Researcher: The target is a DUF3224 domain-containing protein from Verrucomicrobiae, possibly one domain of it: MAIQLTSPDGFGLLEITKVQHEGEFTLVNMQGIVERYGFVKLTHEYEHVSEEMHGGTISGIGEAVLDHGDVVSSPLMGTFSRKGSKMKGFYTDFVTYGDMKFVTTEVDLITKKAELSFWSLQ

The starting design is an 85-residue minibinder: SKKEKLLRKIVKNVKSFLKQLRKYRKKKKLDKERVKQIFKIQMEHFFSLYKLFFGEDEELDVDEIKKKLDDEDLKLFKKLWKKIQ

Predicted starting complex, target first:
Amino acid sequence: MAIQLTSPDGFGLLEITKVQHEGEFTLVNMQGIVERYGFVKLTHEYEHVSEEMHGGTISGIGEAVLDHGDVVSSPLMGTFSRKGSKMKGFYTDFVTYGDMKFVTTEVDLITKKAELSFWSLQ
Amino acid sequence: SKKEKLLRKIVKNVKSFLKQLRKYRKKKKLDKERVKQIFKIQMEHFFSLYKLFFGEDEELDVDEIKKKLDDEDLKLFKKLWKKIQ
Repeated sequence: MAIQLTSPDGFGLLEITKVQHEGEFTLVNMQGIVERYGFVKLTHEYEHVSEEMHGGTISGIGEAVLDHGDVVSSPLMGTFSRKGSKMKGFYTDFVTYGDMKFVTTEVDLITKKAELSFWSLQ
Repeated sequence: SKKEKLLRKIVKNVKSFLKQLRKYRKKKKLDKERVKQIFKIQMEHFFSLYKLFFGEDEELDVDEIKKKLDDEDLKLFKKLWKKIQ
């Protein structure tokens, strides 16, 4: 039985700006507006477990420039599943100032759109 | 093997979550129900990922995850795992 999370604390819509495939790795750069953080640049490095491209691990970093020009960054780590061009990511990140978030993403390599939802662990 | 590779990646992510959770709770009060819900969603994702790789009849063996955790991680993992059963 699946437990559903409450409504996300925030949501983001991003566009893919670069996709690069190198063996079992896929690098995806994205950018767009994320609630509470403004304009965000997000890098996902997907490492597939096998040639079947079913899924594997995510690592990466998010970066945002806040209203006063301060830059925050968040390294991230998690896993993903893949069906064709669509990747569903599940990861945690650790934002500057010690805030920890759970993040889900849905990235579509064909439409070059990504949707992001996050929850704070506070 | 593919199974061992995926297991190692799952364990790495479990360890990272547990370590960050312990670090974070020392500094701030956690929402225990939200932590439980997030842990459950992540575990369900690991089970689904395992089945995606190896078939719908295959099930990720939680005992294999436990074997790879140190005492501190194992104690917290068991506590969280029991709460989502």

How does it sit?

Modeller: Two helices lie across the target's strands. Binder K9 and R34 form salt bridges with target E47 and D9, while binder F17, I38 and I41 cover a hydrophobic patch including target M100, F102 and L121. All structures and binding effects here are computed, and none has been tested experimentally.

Researcher: The first design has binder mutations K5L, E44I and F53W. K5 grazes target V49, E44 grazes target M1 and I3, and F53 rests on target V49, H54 and G55. What's the predicted effect on binding?

Modeller: Neutral, so the start remains the baseline. L5 and I44 find no lasting partner, and W53 keeps only target V49. The larger ring apparently adds no useful packing.

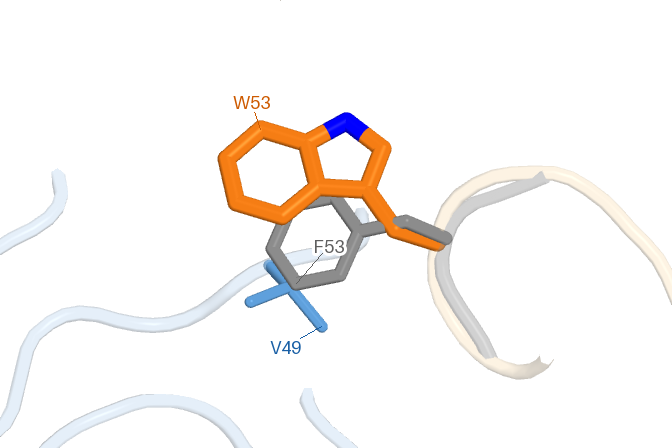
F53W beside target V49, with the old binder laid onto the new pose, the old side chain gray, the new orange and the target blue. Here and below, any dashes link polar atoms that lie close in one sampled model; the text counts only contacts that most of the models share.

Researcher: Hypothetically, would K27I, S48E and L52K make binding worse or better? Of these, only L52 has a steady contact, with target H54.

Modeller: Better, as predicted, and this becomes the baseline. K52 keeps target H54 and hydrogen-bonds to the backbone of target R82, which leucine's side chain cannot do. E48 brushes target M1, and I27 has no steady partner. No single mutation can be credited.

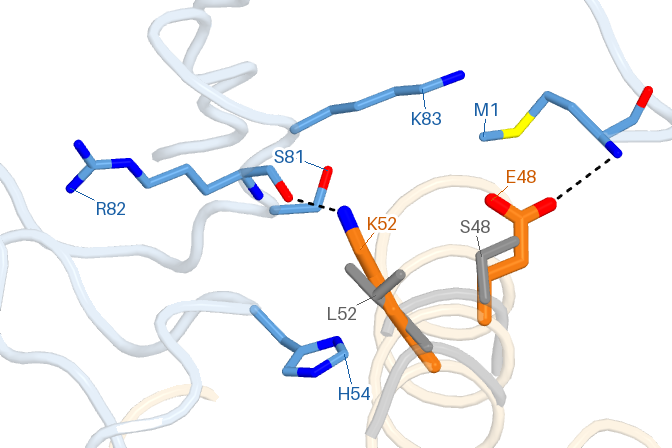
L52K and S48E with target M1, H54, S81, R82 and K83.

Researcher: Binder H45 hydrogen-bonds to target T79 and touches F80 and F90. Would H45N help or hurt?

Modeller: It's predicted to help, and it carries forward. N45 only skims target T79 and F90, while binder Q37, L49 and F53 gain contacts and others lose some. A smaller residue may let the helix settle differently, but the contacts don't clearly explain the gain.

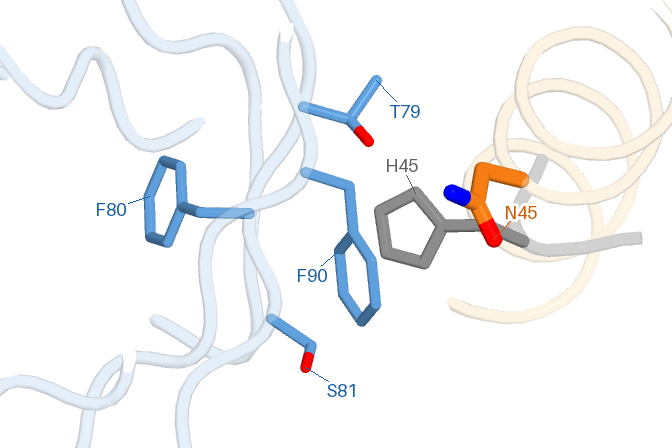
H45N with target T79, F80, S81 and F90.

Researcher: Binder Q20 leans on target F94. What's the expected effect of Q20V?

Modeller: Strongly negative, so it's dropped. V20 touches target F94 and M100, so lost contact isn't the explanation. Valine lacks the polar amide, and its branching close to the backbone suits helices poorly; either could matter.

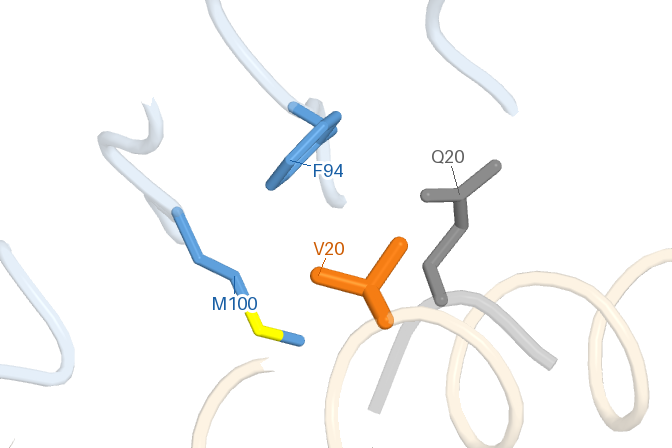
Q20V with target F94 and M100.

Researcher: Binder K52 now lies against target H54. Would K52Q be worse or better?

Modeller: Neither, in the prediction, and K52 stays. Q52 only brushes target H54 and G55, suggesting that neither the positive charge nor close packing is essential here.

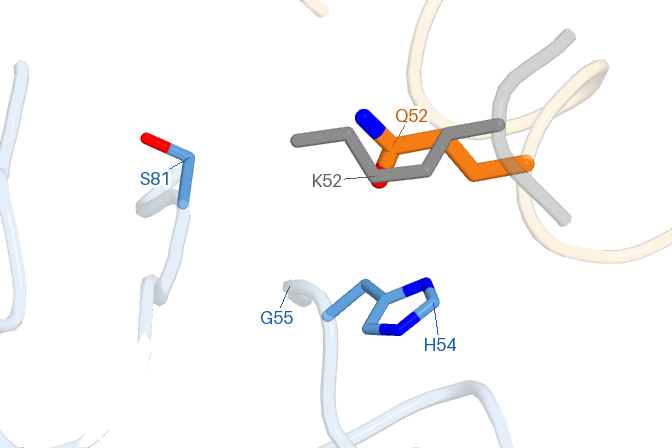
K52Q with target H54, G55 and S81.

Researcher: Would K9Q, K29R and L30M help or hurt? K9 pairs with target E47 and touches V49 and T57. K29 grazes target Q122, and L30 meets target L121 and Q122.

Modeller: They're predicted to hurt badly and are discarded. Q9 hydrogen-bonds to target T57 but loses the salt bridge. M30 retains just a light touch on target L121, and R29 still grazes Q122. Losing the charge pair is a plausible cause, though it isn't isolated.

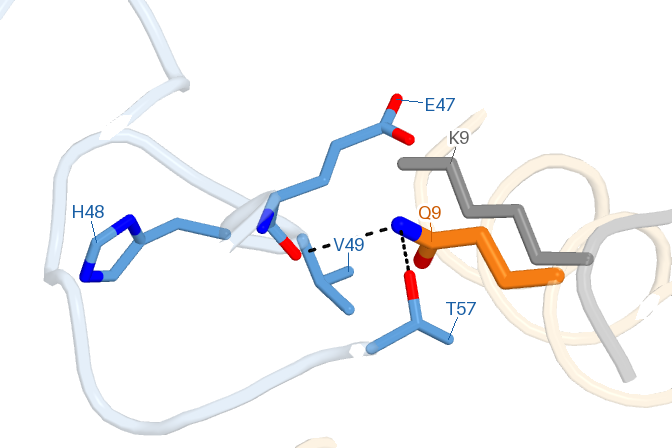
K9Q with target E47, H48, V49 and T57.

Researcher: Binder L21 sits against target M100. What's the modelled effect of L21K?

Modeller: Negative, so leucine stays. K21 hardly reaches target M100, and a new salt bridge from binder K28 to target D99 doesn't compensate. The methionine probably favors a hydrophobic neighbor over a charged one.

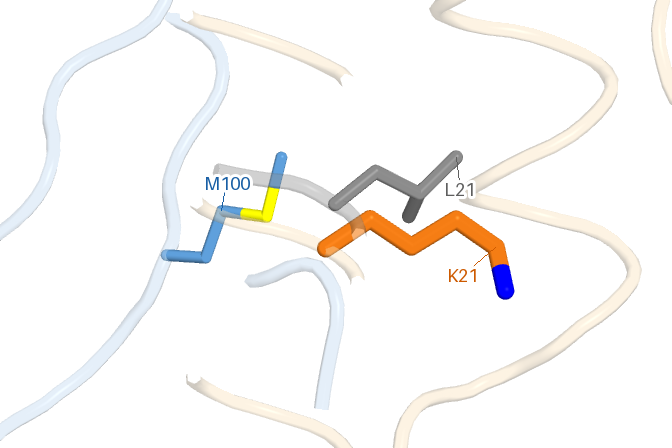
L21K with target M100.

Researcher: Would F46M with F53E be worse or better? F46 touches target T79, and F53 covers target V49, S50, H54 and G55.

Modeller: Predicted binding is better, making this the baseline. M46 keeps target T79, while E53 keeps target V49 and hydrogen-bonds to S50. A polar residue may suit that loop, but either mutation could be responsible.

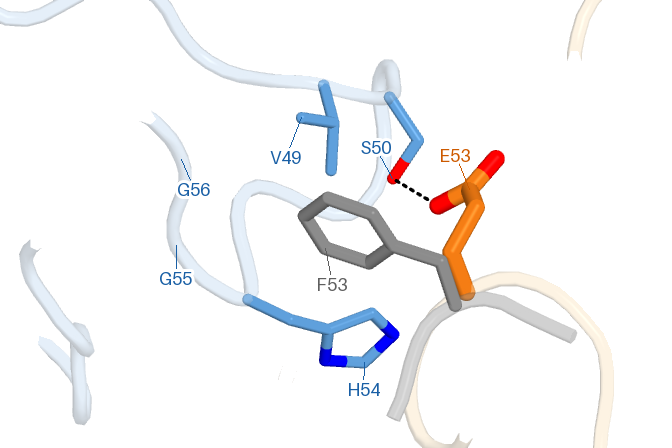
F53E with target V49, S50, H54, G55 and G56.

Researcher: Binder I38 contacts target F102 and L121. Does I38V help or hurt?

Modeller: Neither, really, by the prediction, so I38 remains. V38 loses target L121 but holds F102, which may be enough for a slightly smaller hydrophobic residue.

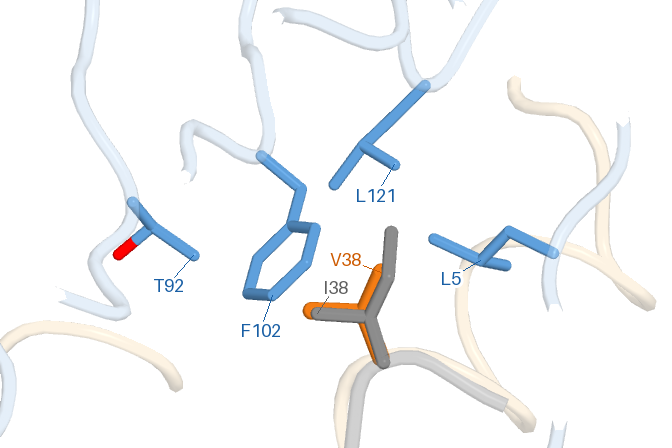
I38V with target L5, T92, F102 and L121.

Researcher: Binder Y24 spans target F94, D99, M100 and Q122. What's the predicted effect of Y24S?

Modeller: Positive, and it joins the baseline. S24 keeps target F94 and hydrogen-bonds to Q122 and the G98 backbone. Binder Q20 also gains target T92 and D93, including a hydrogen bond to the T92 backbone. Removing the bulky ring probably lets the helix fit closer.

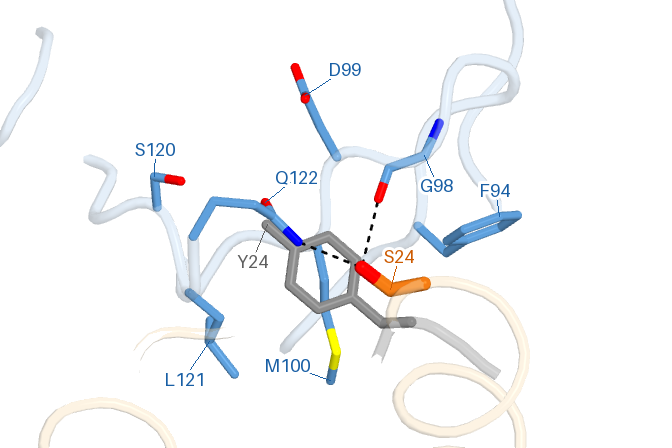
Y24S with target F94, G98, D99, M100 and Q122.

Researcher: Would K29N and E33D make things worse or better? K29 grazes target Q122, and E33 has no steady partner.

Modeller: Neither is expected, and the baseline stands. The replacements stay just as detached, which likely explains the indifference.

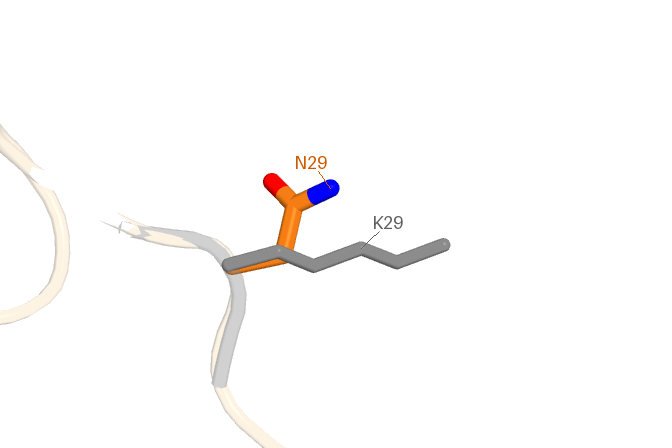
K29N, with no target residue close enough to draw.

Researcher: Binder N45 skims target T79 and F90. Would reverting it with N45H help or hurt?

Modeller: Neither, in the model, so N45 stays. H45 regains its hydrogen bond to target T79 and touches M1, F80 and F90, without a net benefit. Asparagine's earlier advantage may depend on the surrounding residues, which have since changed.

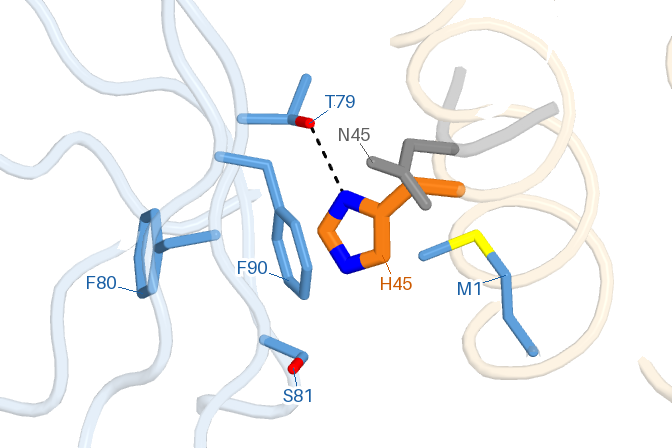
N45H with target M1, T79, F80, S81 and F90.

Researcher: What's the computed effect of K9E, L21D and D31E? K9 pairs with target E47, and L21 touches target M100. D31 meets target Q122 and shares a backbone hydrogen bond with target L121.

Modeller: Strongly negative, so none is kept. E9 puts like charge beside target E47, and D21 scarcely reaches target M100, while E31 preserves the backbone bond. Charge repulsion and lost hydrophobic packing would both fit the earlier designs, but their shares are unknown.

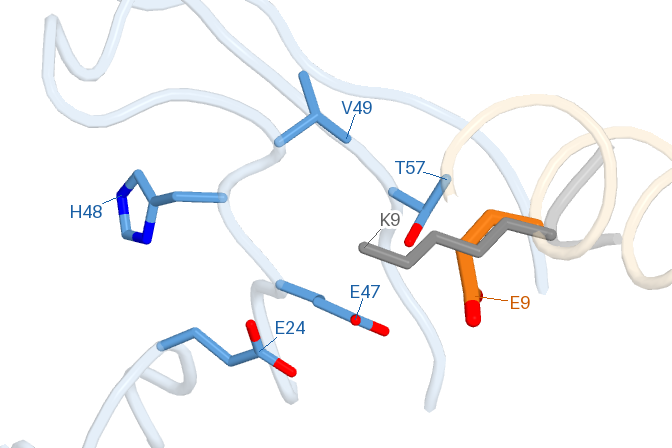
K9E with target E24, E47, H48, V49 and T57.

Researcher: Would K12E, S16N and V35A be worse or better? K12 and S16 touch target M77, and V35 grazes target L121.

Modeller: Neither, as modelled, leaving the baseline unchanged. E12 loosens from target M77, N16 holds it, and A35 still grazes target L121. Binder K5 gains a salt bridge to target E47 while binder Q20 loses target T92, so the changes may offset each other.

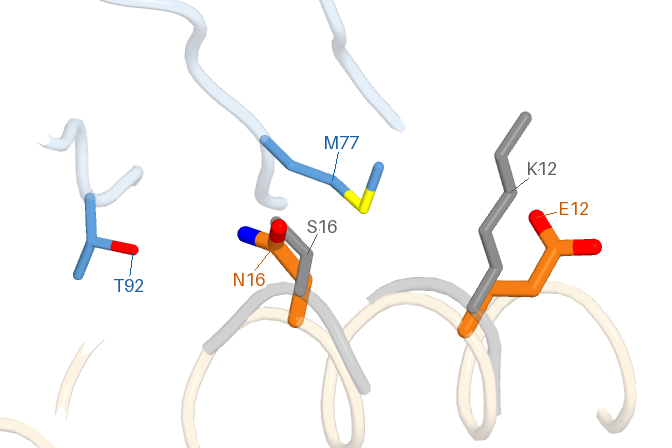
S16N and K12E with target M77 and T92.

Researcher: Do F17Y, K23L and M46Y help or hurt? F17 contacts target T92 and M100, K23 meets target F94, and M46 now only brushes target T79.

Modeller: Neither, really, is the prediction, and they aren't adopted. Y17 adds target L121, L23 keeps target F94, and Y46 rests on target T79. Binder Q20 loses its bond to the target T92 backbone, perhaps cancelling the extra packing.

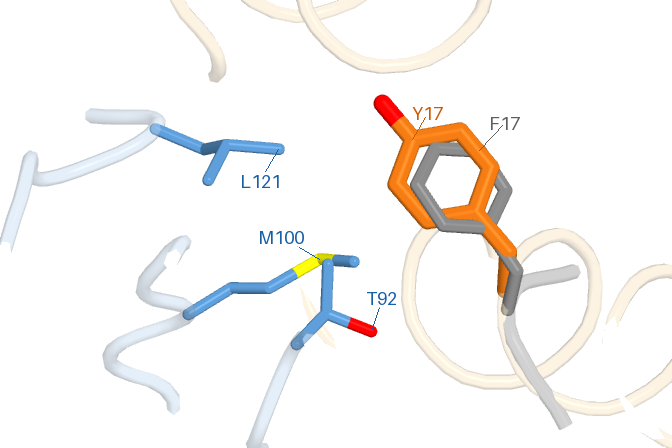
F17Y with target T92, M100 and L121.

Researcher: What's the expected effect of Q20N, K29P and E53H? Q20 hydrogen-bonds to target T92 and touches D93, F94 and M100. K29 grazes target Q122, and E53 touches target V49.

Modeller: Neutral, so the baseline holds. N20 keeps only target F94 and M100, P29 still grazes target Q122, and H53 meets target V49 and S50. The bonds to target T92 seem dispensable here. Since valine at binder position 20 has the same partners, polarity or shape may matter more.

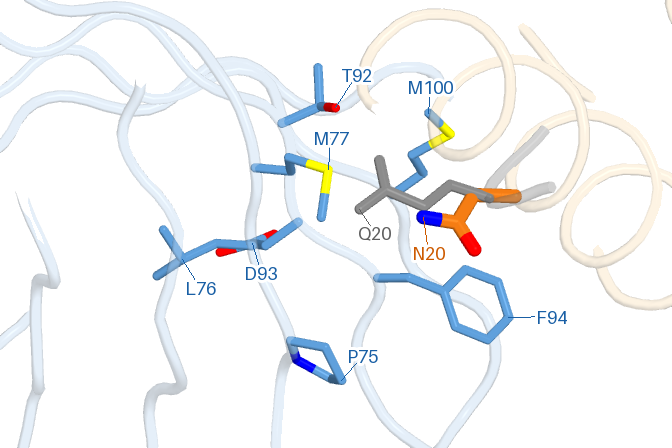
Q20N with target M77, T92, D93, F94 and M100.

Researcher: Would S24T, I27T and R34Y be worse or better? S24 touches target F94 and hydrogen-bonds to G98 and Q122. I27 meets target G98. R34 pairs with target D9 and hydrogen-bonds to the target S120 backbone.

Modeller: Far worse in the prediction, and they're dropped. T24 trades its contacts for target M100, and T27 detaches. Y34 touches target L5 and L121 and hydrogen-bonds to T6, but loses both of arginine's interactions. The lost polar anchors probably matter, though no mutation can be blamed alone.

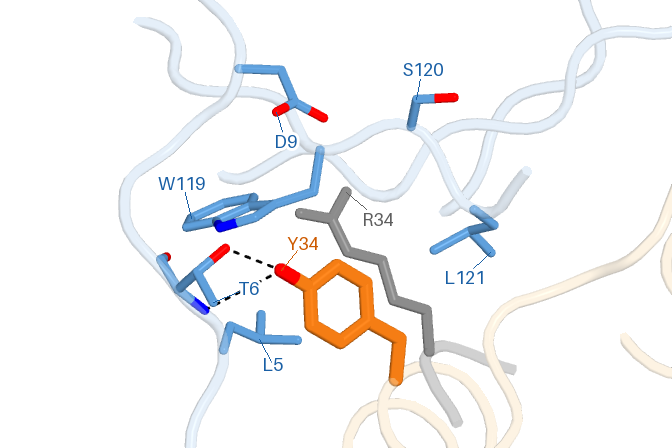
R34Y with target L5, T6, D9, W119, S120 and L121.

Researcher: Which design is best overall?

Modeller: The one carrying Y24S, K27I, H45N, F46M, S48E, L52K and F53E. It has a confidently modelled interface and is predicted to bind far better than the start: SKKEKLLRKIVKNVKSFLKQLRKSRKIKKLDKERVKQIFKIQMENMFELYKKEFGEDEELDVDEIKKKLDDEDLKLFKKLWKKIQ

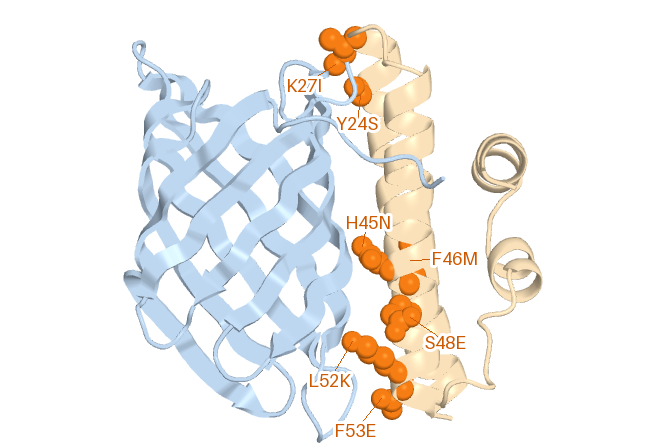
The final complex, with the target pale blue, the binder pale orange and side chains that differ from the start as orange spheres.

Researcher: What does this target want from a binder?

Modeller: The predictions favor positive residues at binder positions 9 and 34, facing target E47 and D9, although the evidence comes from combined mutations. They favor hydrophobic residues at 17, 21, 38 and 41 over target M100, F102 and L121, an amide at 20, and a small hydrogen-bonding serine at 24. Binder positions 29, 45, 52 and 53 tolerate alternatives. The changes to avoid are charge at 21, valine at 20, bulk at 24, and giving up the salt bridges at 9 and 34.